# Fitting an antibody to a nucleotidyl transferase domain

A binder to this site has to cover hydrophobic side chains without stranding the charged and polar groups among them. Phenylalanine, methionine and proline lie beside arginines, glutamates and asparagines, which need new partners when they lose contact with water. This mostly helical surface belongs to a polymerase nucleotidyl transferase domain-containing protein from the Parcubacteria group, and the binder is an antibody Fv. All structures and binding changes here are predicted by computation, without confirmation by measurement.

Target sequence: MSEKEKTSQIIKETLIKNGADFVALFGSFARGNEKAGSDVDILVNFKKPISLFDHAGIEIDLENKTGRKVDLVTEKSLSKYMRPFIMNELVTLYEGR

Starting design: VH: QVQLQESGPGLVKPSETLSLTCTVSGFISYTEVFHWVRQAPGKGLEWLGVIDQLGVASYNTPFTSRLTISVDTSKNQFSLKLSSVTAADTAVYYCARANNGPLLHWGQGTLVTVSS VL: EIVLTQSPDFQSVTPKEKVTITCRASQSVDDVLHWYQQKPDQSPKLLIKHANQLQSGIPSRFSGSGSGTDFTLTINSLEAEDAATYYCQQTNTLQQTFGQGTKLEIK

Here is the predicted structure of the unmutated complex.
């Protein structure tokens, strides 16, 4: 199992445990041309709203488990100007809705 | 098995509005986005814009005053309207679906001629 | 707006030759550059995504390289069926753009 596959599985499992019903990657990691230590950009939807504290805690947990800096973006927080651009490059890891 | 097909009038008079529909076969995920691209005869590809399933669109800058892209998710269709057309808008118009960045699935294209 | 400039605009080529087409971006597009082939009266066909990733079903004689502003599409041992127009595209910005195209013809 490649490092990308391992990282992706960690992300998927962690976010499902925290109540996510949708998990996807975007950015350089999603494209498969990431360099060692590249940031991981994650698009997520949670079934129930989470606090900013919980959001930050999940980011830190993911960073500890993956060894990479994580940018965890919720669908609700996407800027309408960026939404088509982000959706254009998604790689879906989990669709539970 | 995703298929896209453009439809609309092949002839449009100058100053009128060009109107096209792209029909998508199969299930459309709420995260999918669709593009319009055109190609004037003998010329290169020109990106027109993209739309997501919430109806949020982004347009190529020269077209922002004339172009509207819309989606009807109940019909698996997305549409293009280009107002105030001239002969310079004569082109083959393609709809396309992105696949992790680039455009993997393309319609066959439809020629629209702007002429009196 | 990011302008993509391809070189050459046109090239007459002999079968089995190595052919190189370049695409230069006016600003960095990282690796978010794709290559398409278009034969007459057909829709474009994706060849290479993200600078160097060969699309499934595309012959291995096609390869891509580069990052930032300078990109190359290479055809090792050209075949007659490769006569077509080739386009680069960047999708690193909200305003997506295509290069002007490179037409290859067989001598």
């Amino acid at each position: 199992m490649s490092e990308k596959e391992k990282t992706s599985q960690i992300i998927k499992e962690t976010l499902i445990k925290n109540g996510a019903d949708f998990v996807a990657l975007f950015g350089s990691f999603a494209r498969g041309n990431e360099k060692a230590g590249s940031d991981v950009d994650i698009l997520v939807n949670f079934k129930k709203p989470i606090s900013l504290f919980d959001h930050a805690g999940i980011e830190i947990d993911l960073e500890n488990k993956t060894g990479r800096k994580v940018d965890l973006v919720t669908e609700k927080s996407l800027s309408k100007y960026m939404r088509p651009f982000i959706m254009n490059e998604l790689v879906t890891l989990y669709e539970g809705r | 098995q995703v298929q896209l097909q453009e439809s609309g009038p092949g002839l449009v008079k100058p100053s009128e509005t060009l109107s096209l529909t792209c029909t998508v076969s199969g299930f459309i995920s709420y995260t999918e986005v669709f593009h319009w691209v055109r190609q004037a005869p003998g010329k290169g590809l020109e990106w027109l814009g993209v739309i997501d399933q919430l109806g949020v669109a982004s347009y190529n800058t020269p077209f922002t005053s004339r172009l509207t892209i819309s989606v009807d998710t109940s019909k698996n269709q997305f549409s293009l309207k280009l107002s105030s057309v001239t002969a310079a808008d004569t082109a083959v118009y393609y709809c396309a679906r992105a696949n992790n960045g680039p455009l993997l699935h393309w319609g066959q294209g439809t020629l629209v001629t702007v002429s009196s | 707006e990011i302008v993509l400039t391809q070189s050459p605009d046109f090239q007459s080529v002999t079968p089995k030759e190595k052919v190189t087409i370049t695409c230069r971006a006016s600003q960095s597009v990282d690796d978010v550059l794709h290559w398409y082939q278009q034969k007459p009266d057909q829709s474009p066909k994706l060849l290479i995504k993200h600078a160097n990733q060969l699309q499934s079903g595309i012959p291995s004689r096609f390869s891509g390289s580069g990052s930032g502003t300078d990109f190359t599409l290479t055809i090792n041992s050209l075949e007659a069926e490769d006569a077509a127009t080739y386009y680069c595209q960047q999708t690193n910005t909200l305003q997506q753009t295509f290069g002007q195209g490179t037409k290859l013809e067989i001598k």

Numbering is sequential along each chain and follows no antibody scheme. At the start, the heavy chain covers much of the target's K80 to V91 stretch, while the light chain meets target R31, N33 and F85. Each trial makes one or two swaps in the parent, meaning the best design so far, and is compared with it.

## 1. Light-chain T91L

With light-chain T91L applied, predicted binding is greatly reduced. In the parent, this CDR-L3 threonine only grazes target F85. The leucine variant cannot be placed reliably on the target, so its contacts are unknown, although the larger side chain may lack room. The parent keeps threonine.

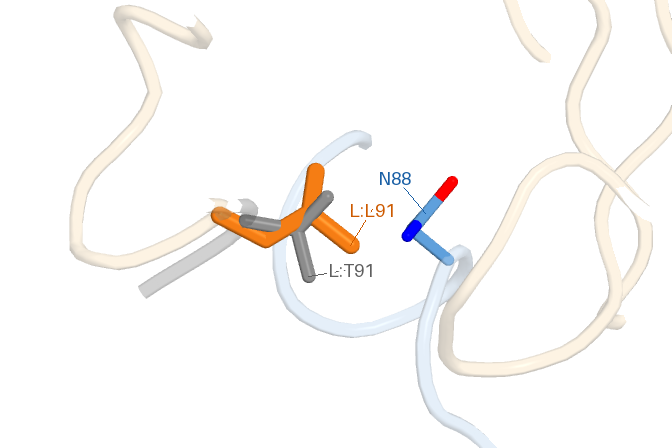
Light-chain T91L near target N88, overlaid on the parent's pose, with the old side chain gray, the new one orange and the target blue. The close-ups each come from a single predicted structure, whose polar contacts are dashed; a bond that most other predictions lack is treated as absent in the text.

## 2. Heavy-chain Y30R

Heavy-chain Y30R is a predicted improvement on the parent. The CDR-H1 tyrosine rests against target E75 and R97 and hydrogen-bonds to both. Arginine gives up R97, forms a salt bridge with E75 and lies against target F22 and E95. A long, positive side chain plausibly suits these glutamates while covering the aromatic ring. This variant becomes the parent.

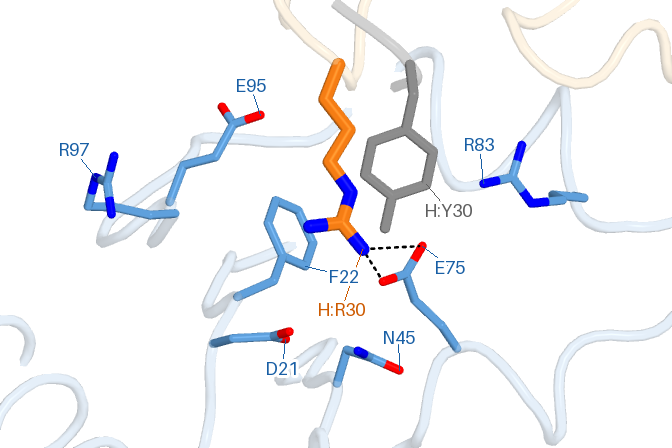
Heavy-chain Y30R among target F22, E75, E95 and R97.

## 3. Heavy-chain L54W

In this binder, heavy-chain L54W is predicted to reduce binding sharply. The CDR-H2 leucine leans on target R83, which also forms a salt bridge with heavy-chain D52. Tryptophan yields no dependable model of the complex. An indole can stack on arginine, but here it may be too bulky to do so. The swap is dropped.

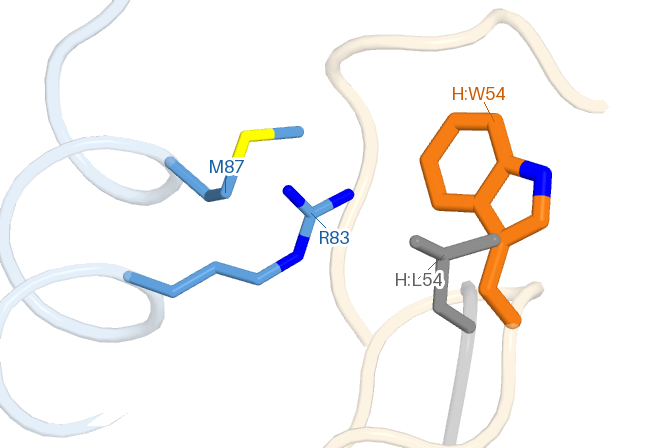
Heavy-chain L54W beside target R83 and M87.

## 4. Heavy-chain G101Q

The heavy-chain G101Q variant's computed affinity falls steeply. This CDR-H3 glycine uses its backbone to hydrogen-bond with target N88, including that residue's own backbone. With glutamine, the binding arrangement is uncertain. Glycine allows close approaches and backbone angles that other residues resist, and the loop may depend on this freedom. Glycine stays.

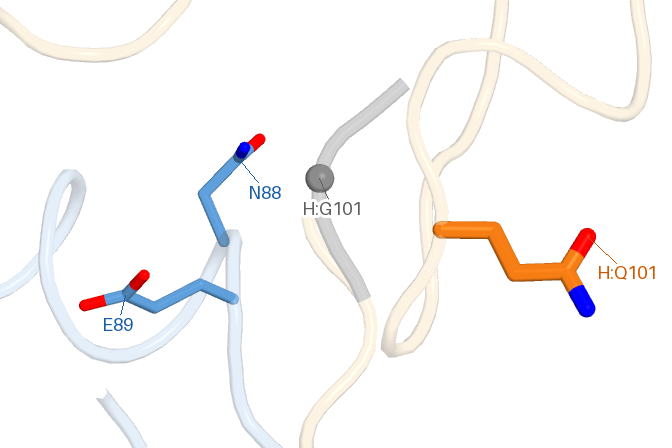
Heavy-chain G101Q overlaid on the parent's pose, with target N88 and E89.

## 5. Heavy-chain V56L / light-chain T93Y

For heavy-chain V56L / light-chain T93Y, the model gives essentially unaltered binding. Leucine retains valine's contacts with target K80 and P84 and adds R83, while heavy-chain D52 gains contact with P84. The light-chain tyrosine, like the threonine it replaces, only skims target F85. Extra contact need not make a better design, and neither swap is kept.

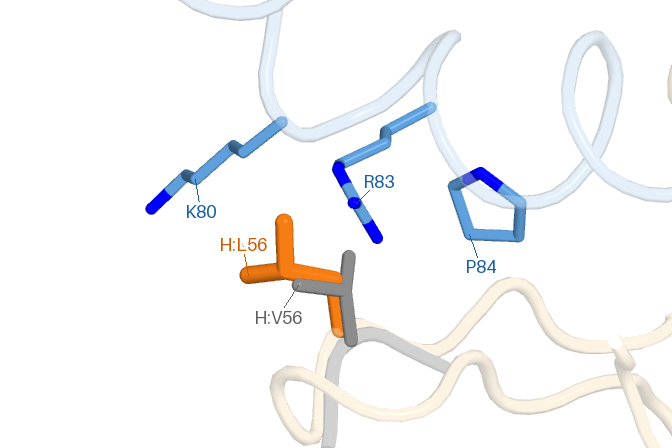
Heavy-chain V56L with target K80, R83 and P84.

## 6. Heavy-chain N100W / light-chain T91F

With heavy-chain N100W / light-chain T91F applied, binding is expected to be much weaker. The parent's asparagine hydrogen-bonds to the backbone of target E89 and touches target V91, while its threonine hardly reaches target F85. The variant has no trustworthy pose. Either aromatic could be responsible, although the light-chain enlargement echoes trial 1. The parent stands.

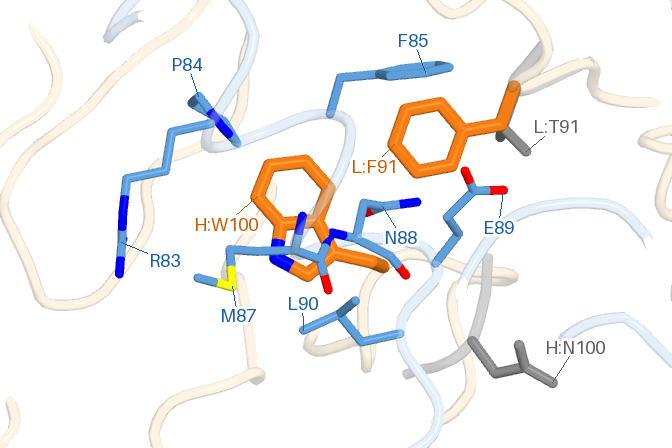
Heavy-chain N100W / light-chain T91F overlaid on the parent's pose, with target residues including F85, N88 and E89.

## 7. Heavy-chain S29N / light-chain T91S

Heavy-chain S29N / light-chain T91S shows little predicted change from the parent. Heavy-chain position 29 remains at the fringe of target E95. The light-chain serine keeps the faint contact with target F85 and also brushes N88. Serine is small and retains a hydroxyl, which may be why it is tolerated where leucine is not. Neither swap carries forward.

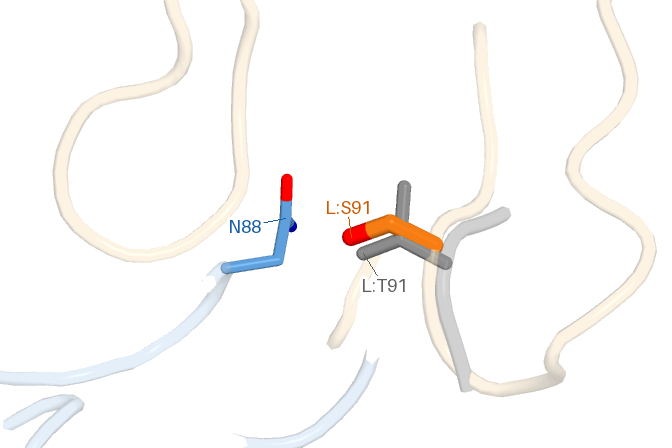
Light-chain T91S near target N88.

## 8. Heavy-chain V33K/L54K

In this binder, heavy-chain V33K/L54K severely reduces modelled binding. The valine normally sits against target M87 and N88, and the leucine against target R83. With both replaced, no reliable complex emerges. One lysine might bury a charge beside methionine and the other might repel arginine, but their effects cannot be separated. Both are discarded.

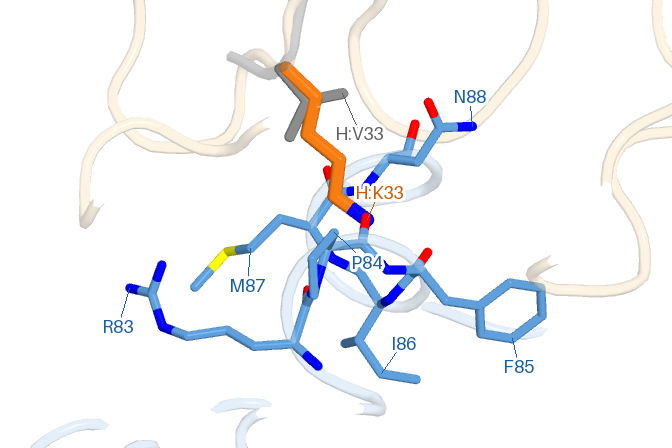
Heavy-chain V33K overlaid on the parent's pose, with target R83 through N88.

## 9. Heavy-chain G101N

The heavy-chain G101N variant's predicted affinity decreases. Glycine's backbone hydrogen bonds to target N88 disappear, and asparagine makes only glancing contact there. The penalty is milder than with glutamine, but again suggests that this part of the loop accommodates a side chain poorly. The parent is unchanged.

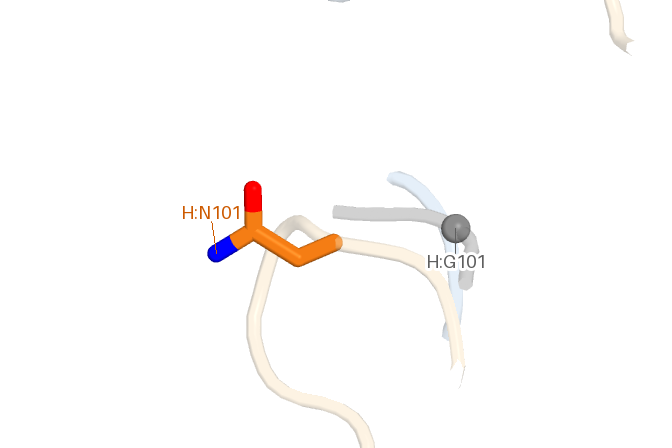
Heavy-chain G101N, with the parent overlaid on the variant's pose and no target residue near enough to draw.

## 10. Light-chain L94I

For light-chain L94I, the model gives improved binding. The CDR-L3 leucine contacts target F85, whereas isoleucine reaches both F85 and Y81. These side chains are isomers, so the gain probably comes from shape: branching nearer the backbone seems to fit the aromatic pair better. Isoleucine joins heavy-chain R30 in the new parent.

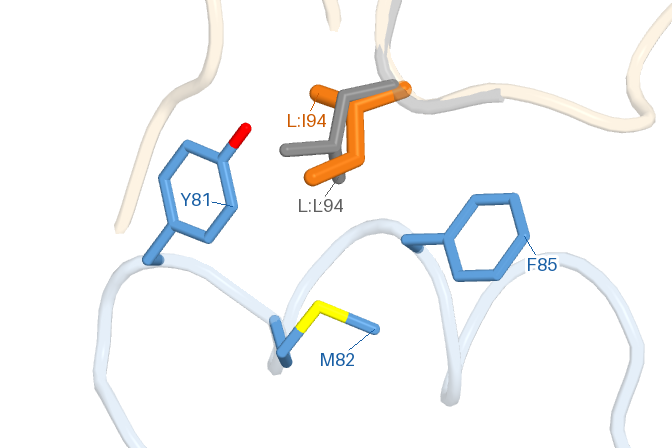
Light-chain L94I with target Y81, M82 and F85.

## 11. Heavy-chain A98S / light-chain T91M

With heavy-chain A98S / light-chain T91M applied, computed binding is reduced. Serine turns alanine's marginal contact with target N88 into a hydrogen bond. Methionine, much like threonine, engages little, just brushing target F85 and N88.

Nearby, heavy-chain H35 loses its hydrogen bond to target N88, and heavy-chain T31 loses contact with target M87. Heavy-chain N100 trades its bond to the target's E89 backbone for a backbone pairing with N88. The new bonds apparently fail to repay these losses, though either swap could cause the rearrangement. Neither is kept.

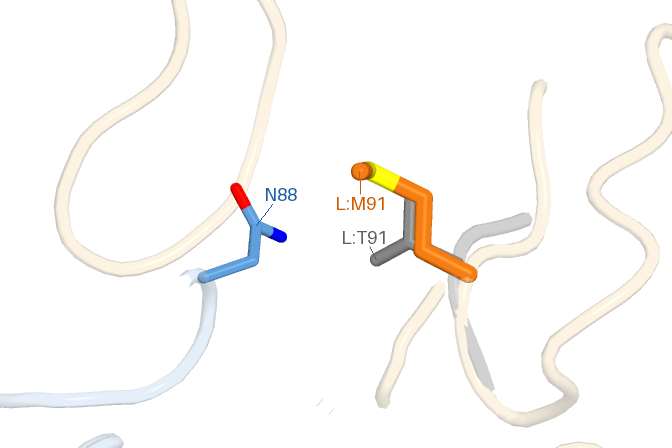
Light-chain T91M near target N88.

## 12. Heavy-chain R30S/A98P

Heavy-chain R30S/A98P comes out ahead of the parent in predicted binding. Serine gives up arginine's salt bridge to target E75 and its packing with F22 and E95, and hydrogen-bonds to target R97 instead. Proline settles against target N88, which alanine scarcely reaches.

Proline may also stiffen CDR-H3, and it brings no hydrogen-bond donor to compete for N88. Neither swap is tested alone, however, so the credit belongs to the pair. Both enter the parent, alongside light-chain I94.

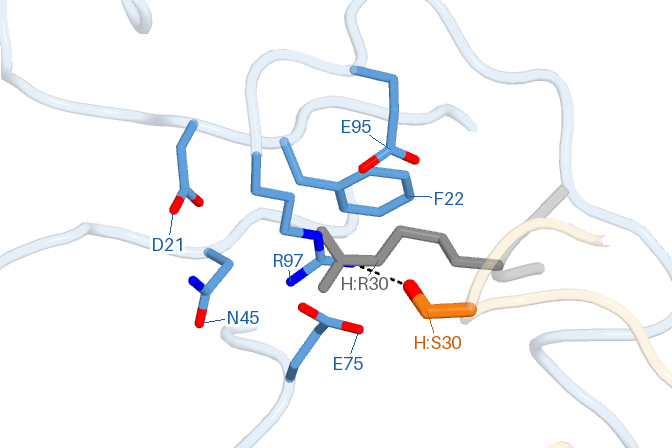
Heavy-chain R30S among target F22, E75, E95 and R97.

## 13. Light-chain H50D

In this binder, light-chain H50D is expected to weaken binding greatly. The CDR-L2 histidine lies against target R31. Aspartate might seem a natural partner for that arginine, yet it is modelled elsewhere, forming a salt bridge with target K80 and both touching and hydrogen-bonding to Y81.

Heavy-chain S30 and N100 also lose their hydrogen bonds to target R97 and the E89 backbone, respectively. These changes suggest that the antibody shifts to a poorer placement. Histidine stays.

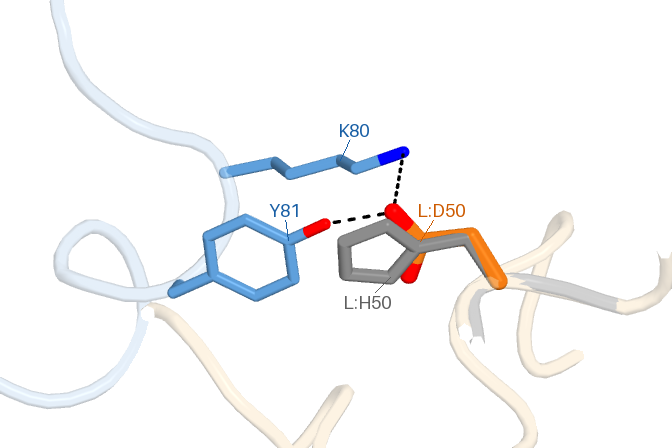
Light-chain H50D with target K80 and Y81, the parent overlaid on the variant's pose.

## 14. Heavy-chain G101K

The heavy-chain G101K variant's modelled affinity drops sharply. Lysine preserves glycine's backbone hydrogen bonds to target N88, adds packing with target R31 and E89, and forms a salt bridge to E89. These contacts do not explain the loss. Since glutamine and asparagine also fare poorly, loop strain or crowding is a reasonable inference. The parent keeps glycine.

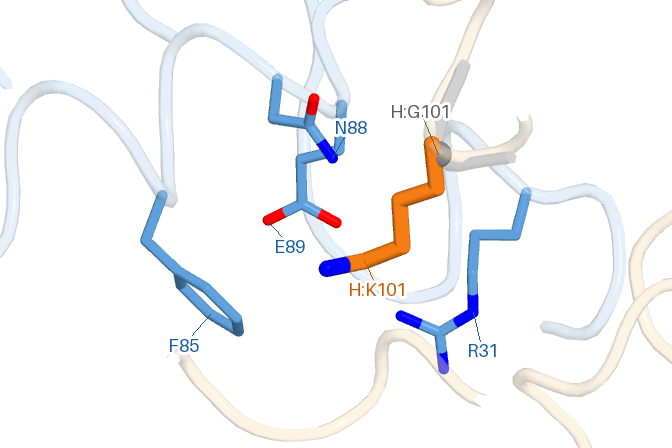
Heavy-chain G101K with target R31, F85, N88 and E89.

## 15. Heavy-chain H35L/D52G

For heavy-chain H35L/D52G, the model gives heavily impaired binding. In the parent, histidine hydrogen-bonds to target N88, and aspartate lies against target R83 in a salt bridge. The variant's placement is unresolved, but neither replacement can supply those polar side-chain interactions. Their loss is a likely cause, with each swap's share unknown. Both are rejected.

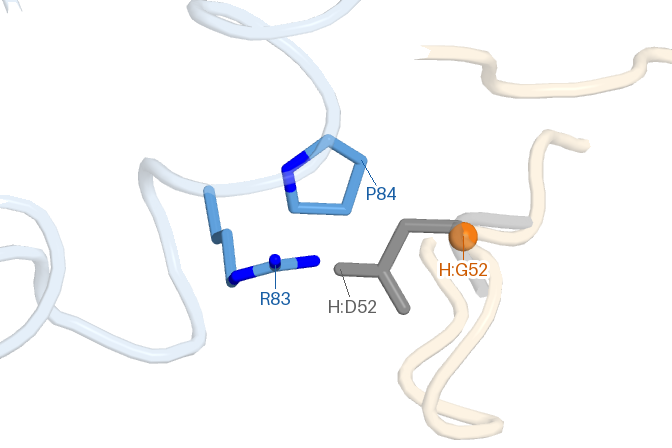
Heavy-chain D52G overlaid on the parent's pose, with target R83 and P84.

## 16. Heavy-chain V50L / light-chain T93S

With heavy-chain V50L / light-chain T93S applied, predicted binding is reduced. Leucine presses against target P84, which valine only grazes, and serine remains as peripheral to target F85 as threonine is. The contacts offer no clear reason for the decline, and the parent is retained.

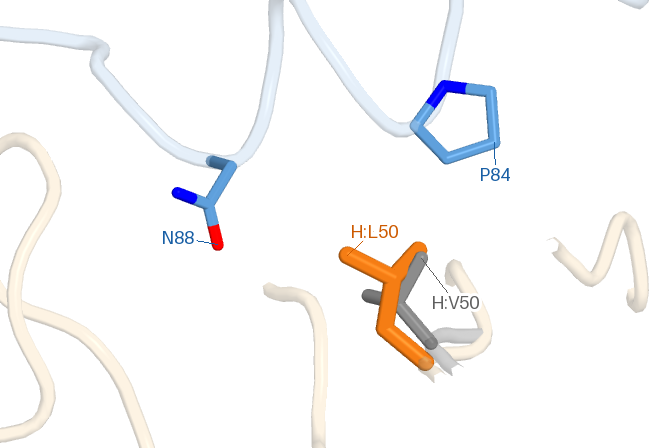
Heavy-chain V50L with target P84 and N88.

## 17. Light-chain V32W

Light-chain V32W is a computed step back from the parent. The CDR-L1 valine touches target R31, and tryptophan keeps that contact while extending to target E89. The large ring may screen these charged groups from water without compensating them, though the contacts alone do not establish this. Valine stays.

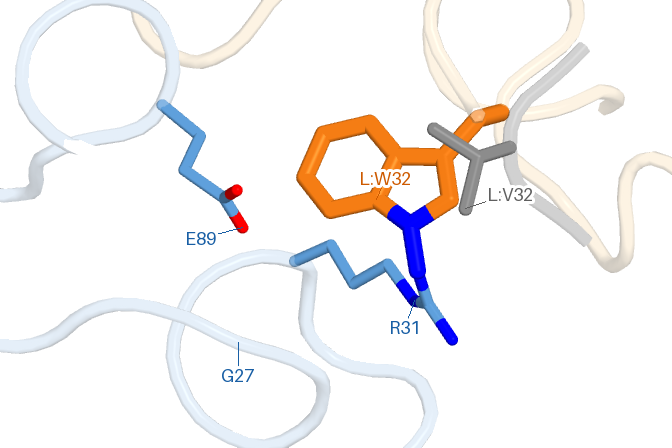
Light-chain V32W with target G27, R31 and E89.

## 18. Light-chain D31Y/H50W

In this binder, light-chain D31Y/H50W reduces predicted binding. Tyrosine still touches target N33 but loses aspartate's hydrogen bond to it and the salt bridge to target R31. Tryptophan rests against R31 as histidine does. Heavy-chain N100 also moves its hydrogen bond from the backbone of target E89 to that of L90. Losing aspartate's polar contacts is a plausible cost, but tryptophan may contribute too. Neither swap is kept.

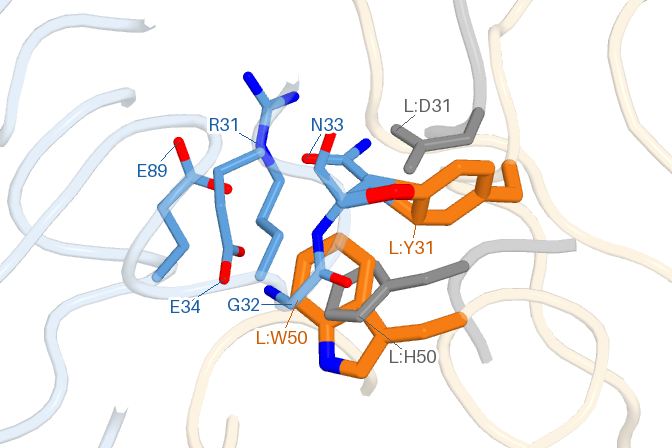
Light-chain D31Y/H50W with target residues including R31, N33 and E89.

## The final design

The best design is the parent from trial 12, which differs from the start by heavy-chain Y30S/A98P and light-chain L94I. Its predicted binding is far better than the starting design's, and its interface is modelled with confidence.

Final design: VH: QVQLQESGPGLVKPSETLSLTCTVSGFISSTEVFHWVRQAPGKGLEWLGVIDQLGVASYNTPFTSRLTISVDTSKNQFSLKLSSVTAADTAVYYCARPNNGPLLHWGQGTLVTVSS VL: EIVLTQSPDFQSVTPKEKVTITCRASQSVDDVLHWYQQKPDQSPKLLIKHANQLQSGIPSRFSGSGSGTDFTLTINSLEAEDAATYYCQQTNTIQQTFGQGTKLEIK

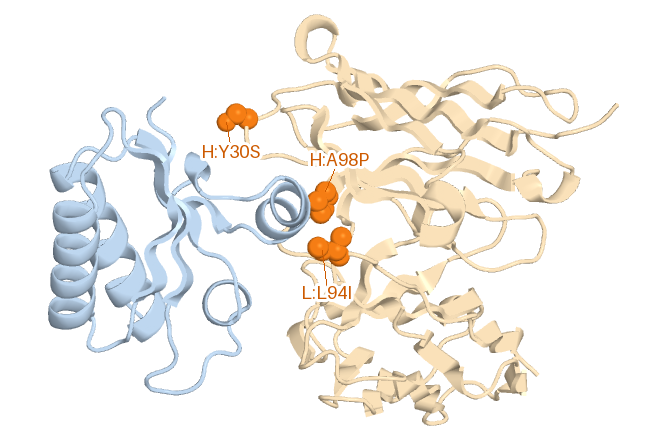
The whole final complex, with the target pale blue, the binder pale orange and the side chains that differ from the start as orange spheres.

## What this target wants from a binder

The predictions favor a close, polar fit around target N88. Heavy-chain G101 binds it through the backbone and outperforms every replacement tried. In the best design, heavy-chain H35 adds a hydrogen bond, heavy-chain V33 and P98 supply compact packing, and heavy-chain N100 holds the neighboring target backbone.

The models also favor an acid and a moderately sized packing partner for each of two target arginines: heavy-chain D52 and L54 for R83, and light-chain D31 with V32 and H50 for R31. The evidence for both acids comes only from paired swaps. Target Y81 and F85 suit a branched hydrophobic residue at light-chain position 94, with isoleucine ahead of leucine. Heavy-chain position 30 is more permissive, accepting arginine or, together with heavy-chain P98, serine.

The predictions argue against adding a side chain at heavy-chain position 101, enlarging light-chain T91, making light-chain position 50 acidic, or placing lysines together at heavy-chain positions 33 and 54. Tryptophan is disfavored wherever it is tried, alone or in a pair. On this surface, modest changes in shape that preserve the central polar contacts are expected to serve better than added bulk.